# A nanobody interface on a putative ovule protein

The site on this putative ovule protein poses a problem of mixed chemistry. Leucine, tyrosine, phenylalanine and methionine offer nonpolar surface, but they lie among glutamates, an arginine and a lysine. A binder has to cover the greasy parts without stranding charged groups away from water or a partner.

Target sequence: MEKDVQEGFDITYAKHKGQYALRKLYHESPRLLCVLYTSPSCGPCRTLKPILSKVIDEFDQHVHFVEIDITEDPEIAEAAEIMGTPCVQFFKNKEMLRTISGVKMKREYRELIGANK

Starting nanobody: DVQLVESGGGLVQAGGSLRVSCAASGRTFILKTVGWFRQAPGKEREFVAAINWISGSTYYADSVKGRFTISRDSAKNTVYLQMNSLKPEDTAVYYCAADDSDFGKHPKLLILADYWGQGTQVTVSS

This is the structural model for those sequences.
């Protein structure tokens, strides 16, 4: 009997990392899905990640969040047509709602998330 | 729950034509997008073409526009990729992918698909 090799995945958690979680959440999540694309060399990503993480917390489990490192998952980054990092994409019900490149003000993320949760 | 089987790959000379097929079985009524990716040795998979099952809209990578045609036979639950004017750079394993999502203007997102075939080799000799 084989077990699922992604033992850490639990859809009830709001925050996730990596391609496996992205695929599961895209297909199975009933929540707004926020995807953050980063890379190890991205200075602005260090600024955006904690800001966005705190905004996600404000919505009390109503939003799924996943971080994708574009150097670990280059096929995903290419498919999303990522021109640079940071980049944030929003999905709901398997539809891509919005792509935001670069770092925006915290209230812009809060307003977008609040309108689509 | 959905199985995809590719066929029709082979060896062809540059300038020639080849048609590959993707036969879907199982719960095929859920599918909204079916398409093709390809992977050459040492390279990442790249999008080739997709067809929206509901609207009939087709999408192509720039590198194959005008040479490749994707089509569907709904009675057979089969998607075809007709490849004309083949070039050595078209040499790759061609993978069928299918999903219950409509990707709209973003067909490359089919890379997120739940269902994948095992691939069929296409080799174009000069």
């Amino acid at each position: 009997m084989e077990k699922d090799v992604q033992e850490g995945f639990d859809i009830t958690y709001a925050k996730h990392k990596g391609q496996y979680a992205l695929r599961k959440l895209y297909h199975e999540s009933p929540r707004l899905l926020c995807v953050l694309y980063t890379s190890p060399s991205c200075g602005p990503c260090r600024t955006l990640k904690p800001i966005l993480s705190k905004v996600i917390d404000e919505f009390d489990q109503h939003v799924h969040f996943v971080e994708i490192d574009i150097t670990e998952d280059p096929e995903i980054a290419e498919a999303a047509e990522i021109m640079g990092t940071p980049c944030v994409q929003f999905f709901k019900n398997k539809e891509m709602l919005r792509t935001i490149s670069g770092v925006k003000m915290k209230r812009e993320y809060r307003e977008l998330i609040g309108a689509n949760k | 729950d959905v199985q995809l089987v590719e066929s029709g790959g082979g060896l062809v000379q540059a300038g020639g034509s080849l048609r590959v097929s993707c036969a879907a079985s199982g719960r095929t009524f859920i599918l909204k997008t079916v398409g093709w990716f390809r992977q050459a040795p040492g390279k990442e998979r790249e999008f080739v073409a997709a067809i929206n099952w509901i609207s009939g809209s087709t999408y192509y990578a720039d590198s194959v526009k005008g040479r490749f045609t994707i089509s569907r036979d709904s009675a057979k639950n089969t998607v075809y990729l007709q490849m004309n004017s083949l070039k050595p750079e078209d040499t790759a394993v061609y993978y069928c992918a299918a999903d219950d999502s409509d990707f709209g203007k973003h067909p490359k997102l089919l890379i997120l698909a739940d269902y994948w075939g095992q691939g069929t080799q296409v080799t174009v000799s000069s």

Residues are numbered sequentially along each chain, without an antibody scheme. The nanobody engages mainly through its CDR3 loop, while framework residues Glu44 and Arg45 meet the target around Glu75. Each variant carries one CDR3 swap and is compared with the parent, the best design up to that point. All structures and outcomes here are computed, and none has been measured at the bench.

## CDR3 against the target's strands and loops

The first variant, H106Y, replaces a histidine resting on the target's strand residue Met96. The swap is predicted to be damaging. No reliable binding mode emerges, so the cause is uncertain, though the longer tyrosine may not fit where the imidazole does.

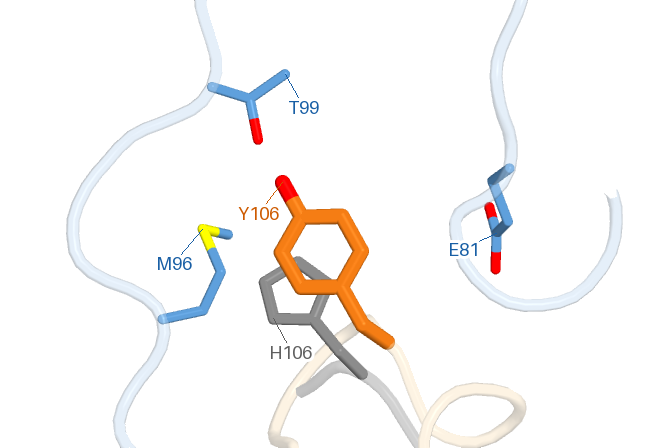
H106Y near the target's Glu81, Met96 and Thr99, with the old side chain gray, the new one orange and target residues blue. Here and below, any dashes link polar atoms that lie close in one sampled model; the text goes by what most predictions agree on, which may be fewer bonds.

Binder Lys108 forms a salt bridge with the target's Glu78 and lies against Ala79 and Glu81. K108R keeps the positive charge and is predicted to be damaging, with the complex no longer placed with confidence. Charge alone seems insufficient here, perhaps because a broad guanidinium needs a different geometry from a compact amine.

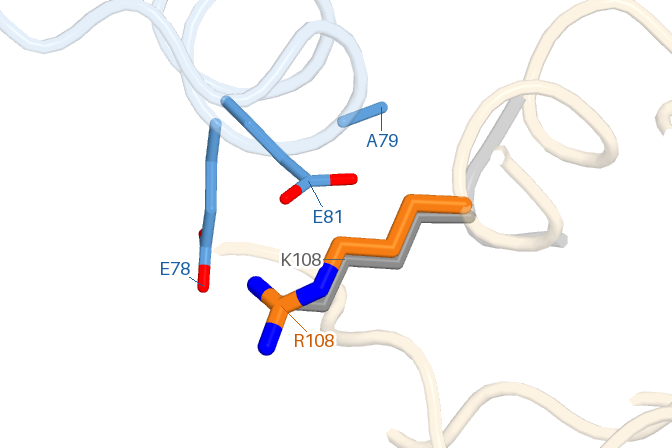
K108R beside the target's Glu78, Ala79 and Glu81.

L109Y puts a phenol where leucine contacts the target's Ala80 and Phe91. The prediction is that this is damaging, and it yields no dependable structure. Tyrosine plausibly brings too much bulk, and an unpartnered hydroxyl, to a nonpolar patch.

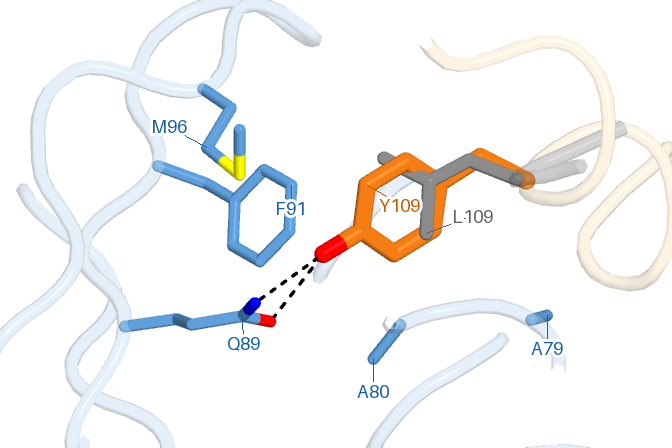
L109Y with the target's Ala80, Phe91 and Met96.

Binder Asp100 pairs with Lys94 in a target loop, and D100I exchanges its carboxylate for a branched hydrocarbon. This swap is also predicted to be damaging. The docking becomes uncertain, but isoleucine cannot make a salt bridge, and that loss is the likely cost.

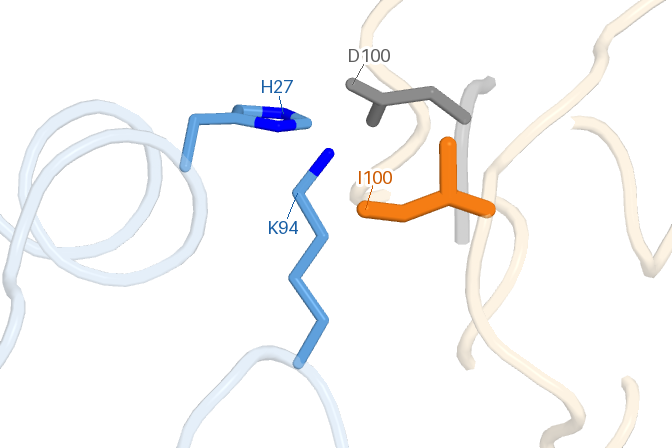
D100I near the target's His27 and Lys94.

## Around the target's Tyr26

S101A removes the hydroxyl from a serine that hydrogen-bonds to the target's helical Tyr26 and touches Lys94. The swap is predicted to be advantageous, and this variant becomes the parent. Alanine nestles against both residues. The hydrogen bond may have barely repaid the cost of taking the hydroxyl out of water, so that a methyl group serves better.

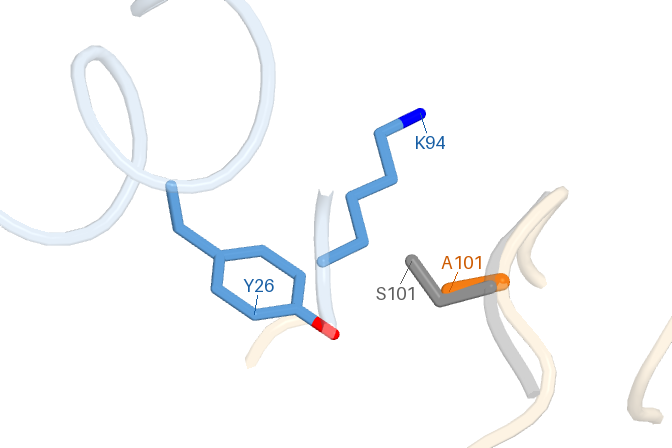
S101A with the target's Tyr26 and Lys94.

Binder Phe103 also leans on Tyr26, and F103V shrinks it to valine. This is predicted to be strongly advantageous and is carried forward. Valine only grazes Tyr26, and binder Leu112 loses its backbone hydrogen bond to the target's His27, so the contacts do not explain the gain. A small, beta-branched residue may simply suit the loop's conformation.

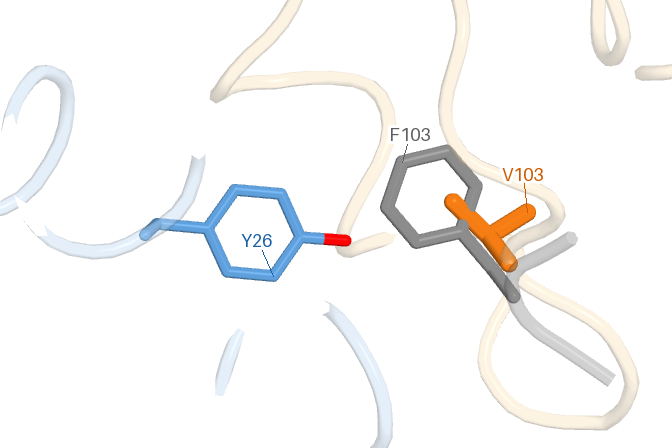
F103V beside the target's Tyr26.

## The target's helical face

In the new parent, Ile111 sits against the target's Glu75 and Ala79. I111Y is predicted to be severely damaging. The tyrosine adds a contact with Ile76, a hydrogen bond to Glu75 and a backbone hydrogen bond to Arg23, but the nanobody's Arg45 loses its salt bridge with Glu75. The phenol apparently competes for that glutamate, and its extra contacts do not make up for the disruption.

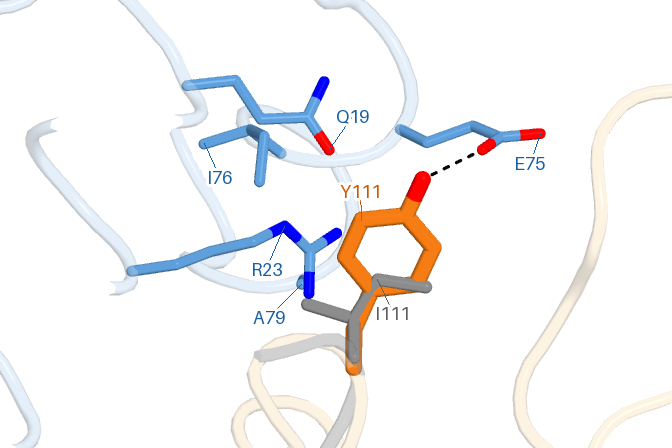
I111Y among the target's Arg23, Glu75, Ile76 and Ala79.

A101Y places a large ring where alanine touches the target's Tyr26 and Lys94. Heavy damage is predicted. The nanobody shifts, and the tyrosine meets the target's Arg23, His27 and Glu28, hydrogen-bonding to the last. Binder Asp99 and Asp100 leave His27 and Lys94, respectively, for salt bridges with Arg23. The original niche probably has no room for a ring, forcing a less favorable arrangement.

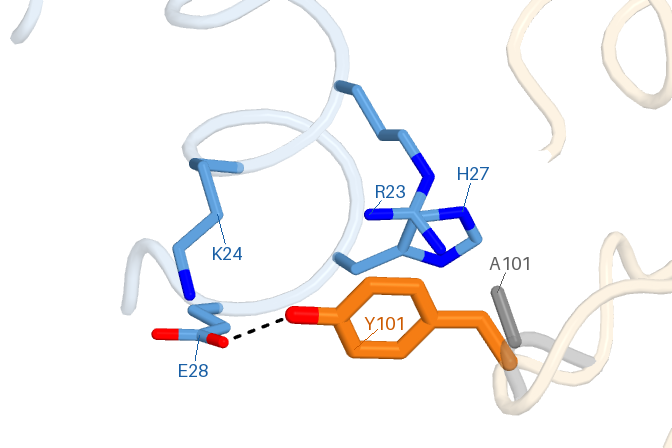
A101Y with the target's Arg23, His27 and Glu28, the old binder laid onto the new pose.

## Early CDR3, facing the target's Tyr26, His27 and Lys94

D100N neutralizes the aspartate paired with the target's Lys94 while preserving its shape. The change is predicted to be damaging. Asparagine still reaches the lysine, but through a hydrogen bond only, and framework Arg45 picks up a contact with the target's Met1. Together with the isoleucine result, this suggests that the negative charge itself matters.

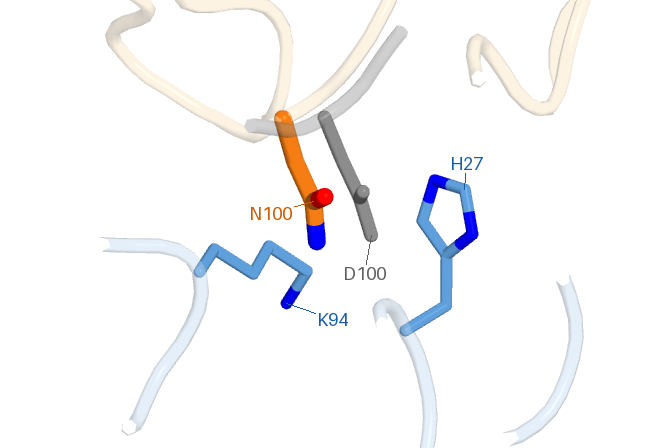
D100N near the target's His27 and Lys94.

V103L lengthens the valine that skims the target's Tyr26, and the swap is predicted to be damaging. Leucine makes no closer contact. Binder Asp99 moves from His27 to Lys94, Ala101 leaves Tyr26, and Leu112 gains contact with Arg23 and regains its backbone bond to His27. These mixed changes give no clear cause, although valine's lead over both leucine and phenylalanine fits a preference for a compact, beta-branched residue.

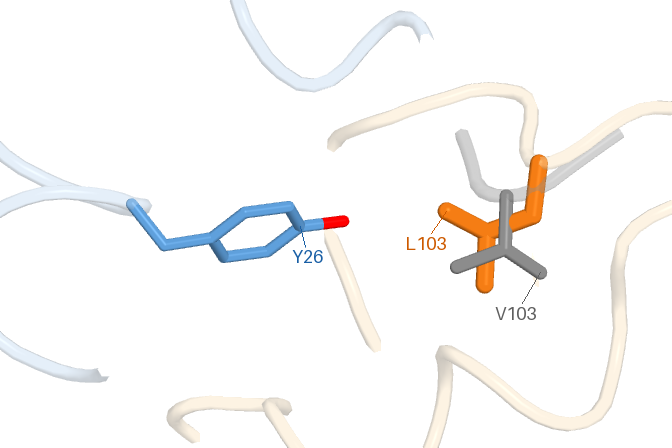
V103L beside the target's Tyr26.

The parent's Asp99 lies against the target's His27 and hydrogen-bonds to it. D99E, which adds a methylene, is predicted to be damaging. Glutamate forms a salt bridge with Lys94 instead, and His27 takes hydrogen bonds from binder Asp114 and the Leu112 backbone. Binder Leu109 gains contact with Met96, while Ala101 comes off Tyr26. The longer, more flexible side chain may unsettle the loop by more than the new bonds repay.

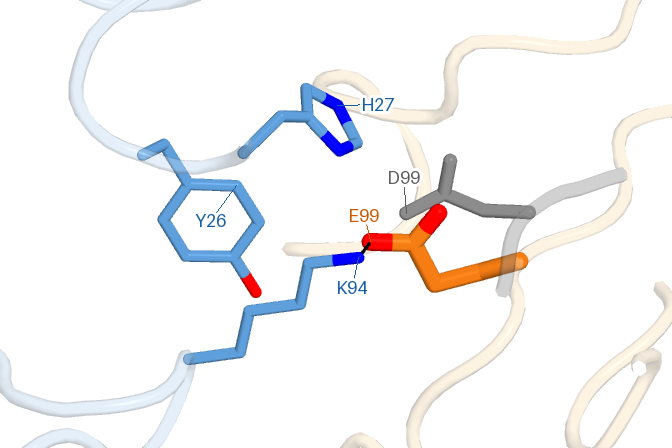
D99E with the target's Tyr26, His27 and Lys94.

## Later CDR3, from the target's helices to its strands

Binder Leu112 covers the target's Leu22 and Tyr26. For L112Y the prediction is severely damaging, and no trustworthy complex is obtained. Leucine probably fills this nonpolar stretch of helix closely, leaving little space for a rigid ring with a polar tip.

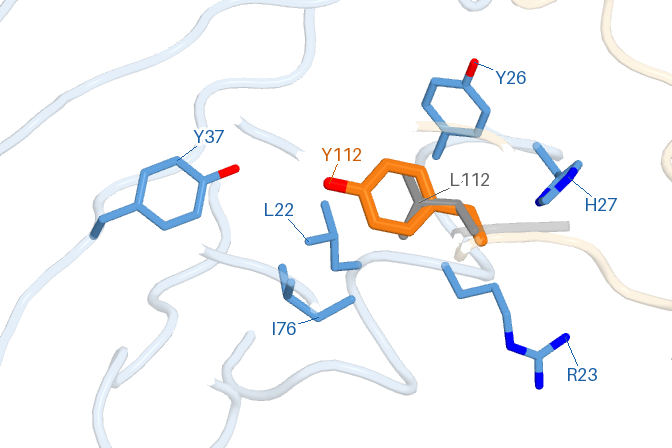
L112Y among the target's Leu22, Arg23, Tyr26 and His27.

K108T shortens and neutralizes the lysine that bridges to the target's Glu78 and touches Ala79. It is predicted to be damaging. Threonine stays on Ala79 and hydrogen-bonds to its backbone, and binder Ile111 reaches Ile76, but the salt bridge is gone and framework Glu46 now lies close to the like-charged Glu78. Since arginine also falls short, the position seems to need both lysine's charge and its slender shape.

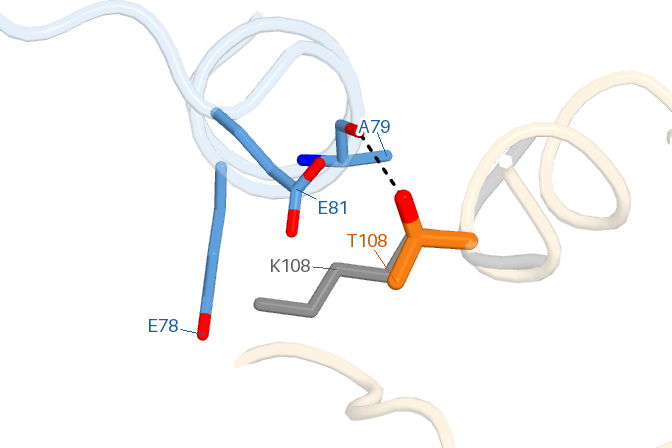
K108T beside the target's Glu78, Ala79 and Glu81.

H106R offers a long cation in place of the histidine on the target's Met96. This too is predicted to be damaging. Arginine keeps the methionine contact and binder Ile111 gains one with Ile76, so the contacts reveal no obvious fault. Histidine's compact ring may fit better than either of the longer replacements.

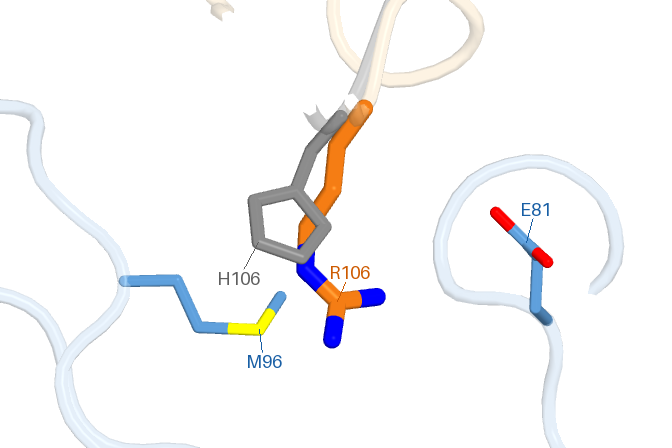
H106R near the target's Glu81 and Met96.

## The base of CDR3

D99V removes the carboxylate that hydrogen-bonds to the target's His27, a swap predicted to be damaging. Valine merely brushes Tyr26 and His27. As with glutamate, binder Asp114 and the Leu112 backbone bond to His27, while Ala101 loses Tyr26. The two results suggest that position 99 is best served by a side chain that is both short and acidic.

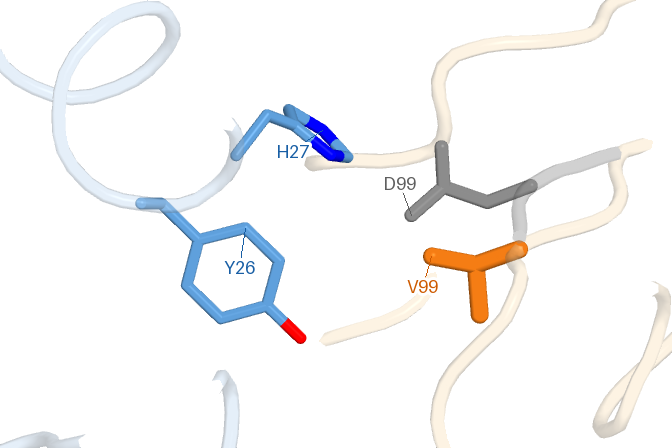
D99V with the target's Tyr26 and His27.

D114R reverses the charge of an aspartate resting against the target's His27. It is predicted to be advantageous, and the variant becomes the parent. Arginine keeps that contact, despite lying near the positive Lys94. Binder Asp99 trades His27 for a salt bridge with Lys94, Leu112 gains contact with Arg23 and a backbone bond to His27, and Ala101 leaves Tyr26. V103L shows the same rearrangement without benefit, so it cannot be the whole explanation. Arginine may also ease repulsion among the loop's aspartates.

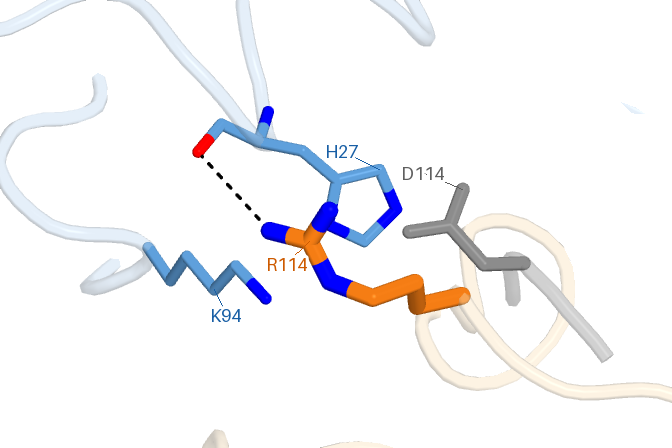
D114R near the target's His27 and Lys94.

Binder Asp100 now shares the target's Lys94 with Asp99, and D100F replaces it with an aromatic ring. The swap is predicted to be damaging. Phenylalanine lies against the lysine but cannot form an ion pair, which suggests that the charge at position 100 still counts even with another acid nearby.

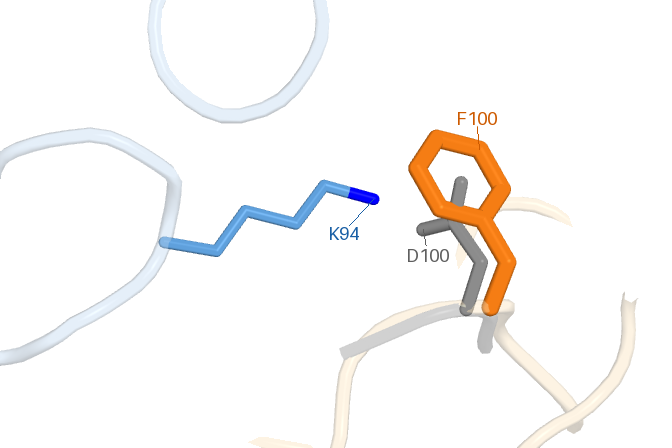
D100F beside the target's Lys94.

## The assembled interface

The best design carries S101A, F103V and D114R. It is predicted to be much better than the starting nanobody, and its interface is modelled with confidence.

Final nanobody: DVQLVESGGGLVQAGGSLRVSCAASGRTFILKTVGWFRQAPGKEREFVAAINWISGSTYYADSVKGRFTISRDSAKNTVYLQMNSLKPEDTAVYYCAADDADVGKHPKLLILARYWGQGTQVTVSS

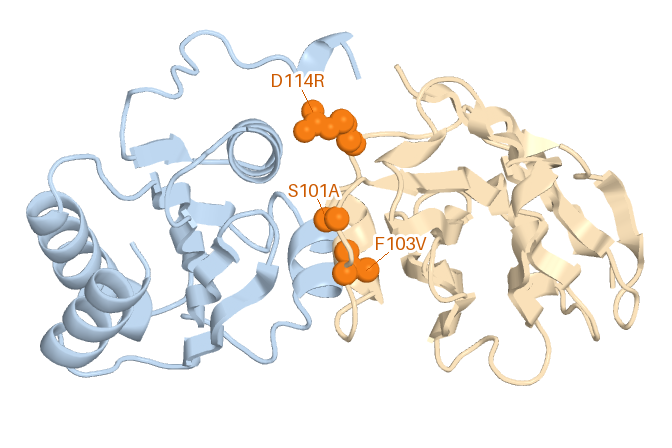
The whole final complex, with the target pale blue, the binder pale orange and side chains that differ from the start as orange spheres.

## What this target wants from a binder

The predictions favor aliphatic side chains on the nonpolar patches: binder Leu112 on the target's Leu22 and Tyr26, Ile111 on Ala79, and Leu109 on Phe91 and Met96. Histidine is preferred at position 106, also on Met96. Around these contacts, they favor specific ion pairs, with binder Asp99 and Asp100 facing the target's Lys94, and Lys108 facing Glu78. Framework Arg45 is never swapped, but its pairing with the target's Glu75 appears worth protecting.

The predicted gains come from small residues, alanine at binder position 101 and valine at 103, and from arginine at 114 beside the target's His27. The predictions argue against tyrosine at 101, 106, 109, 111 and 112, against neutralizing the paired charges, and against even like-charged replacements at 99 and 108. On this surface, a side chain's fit appears to matter more than how many contacts it adds.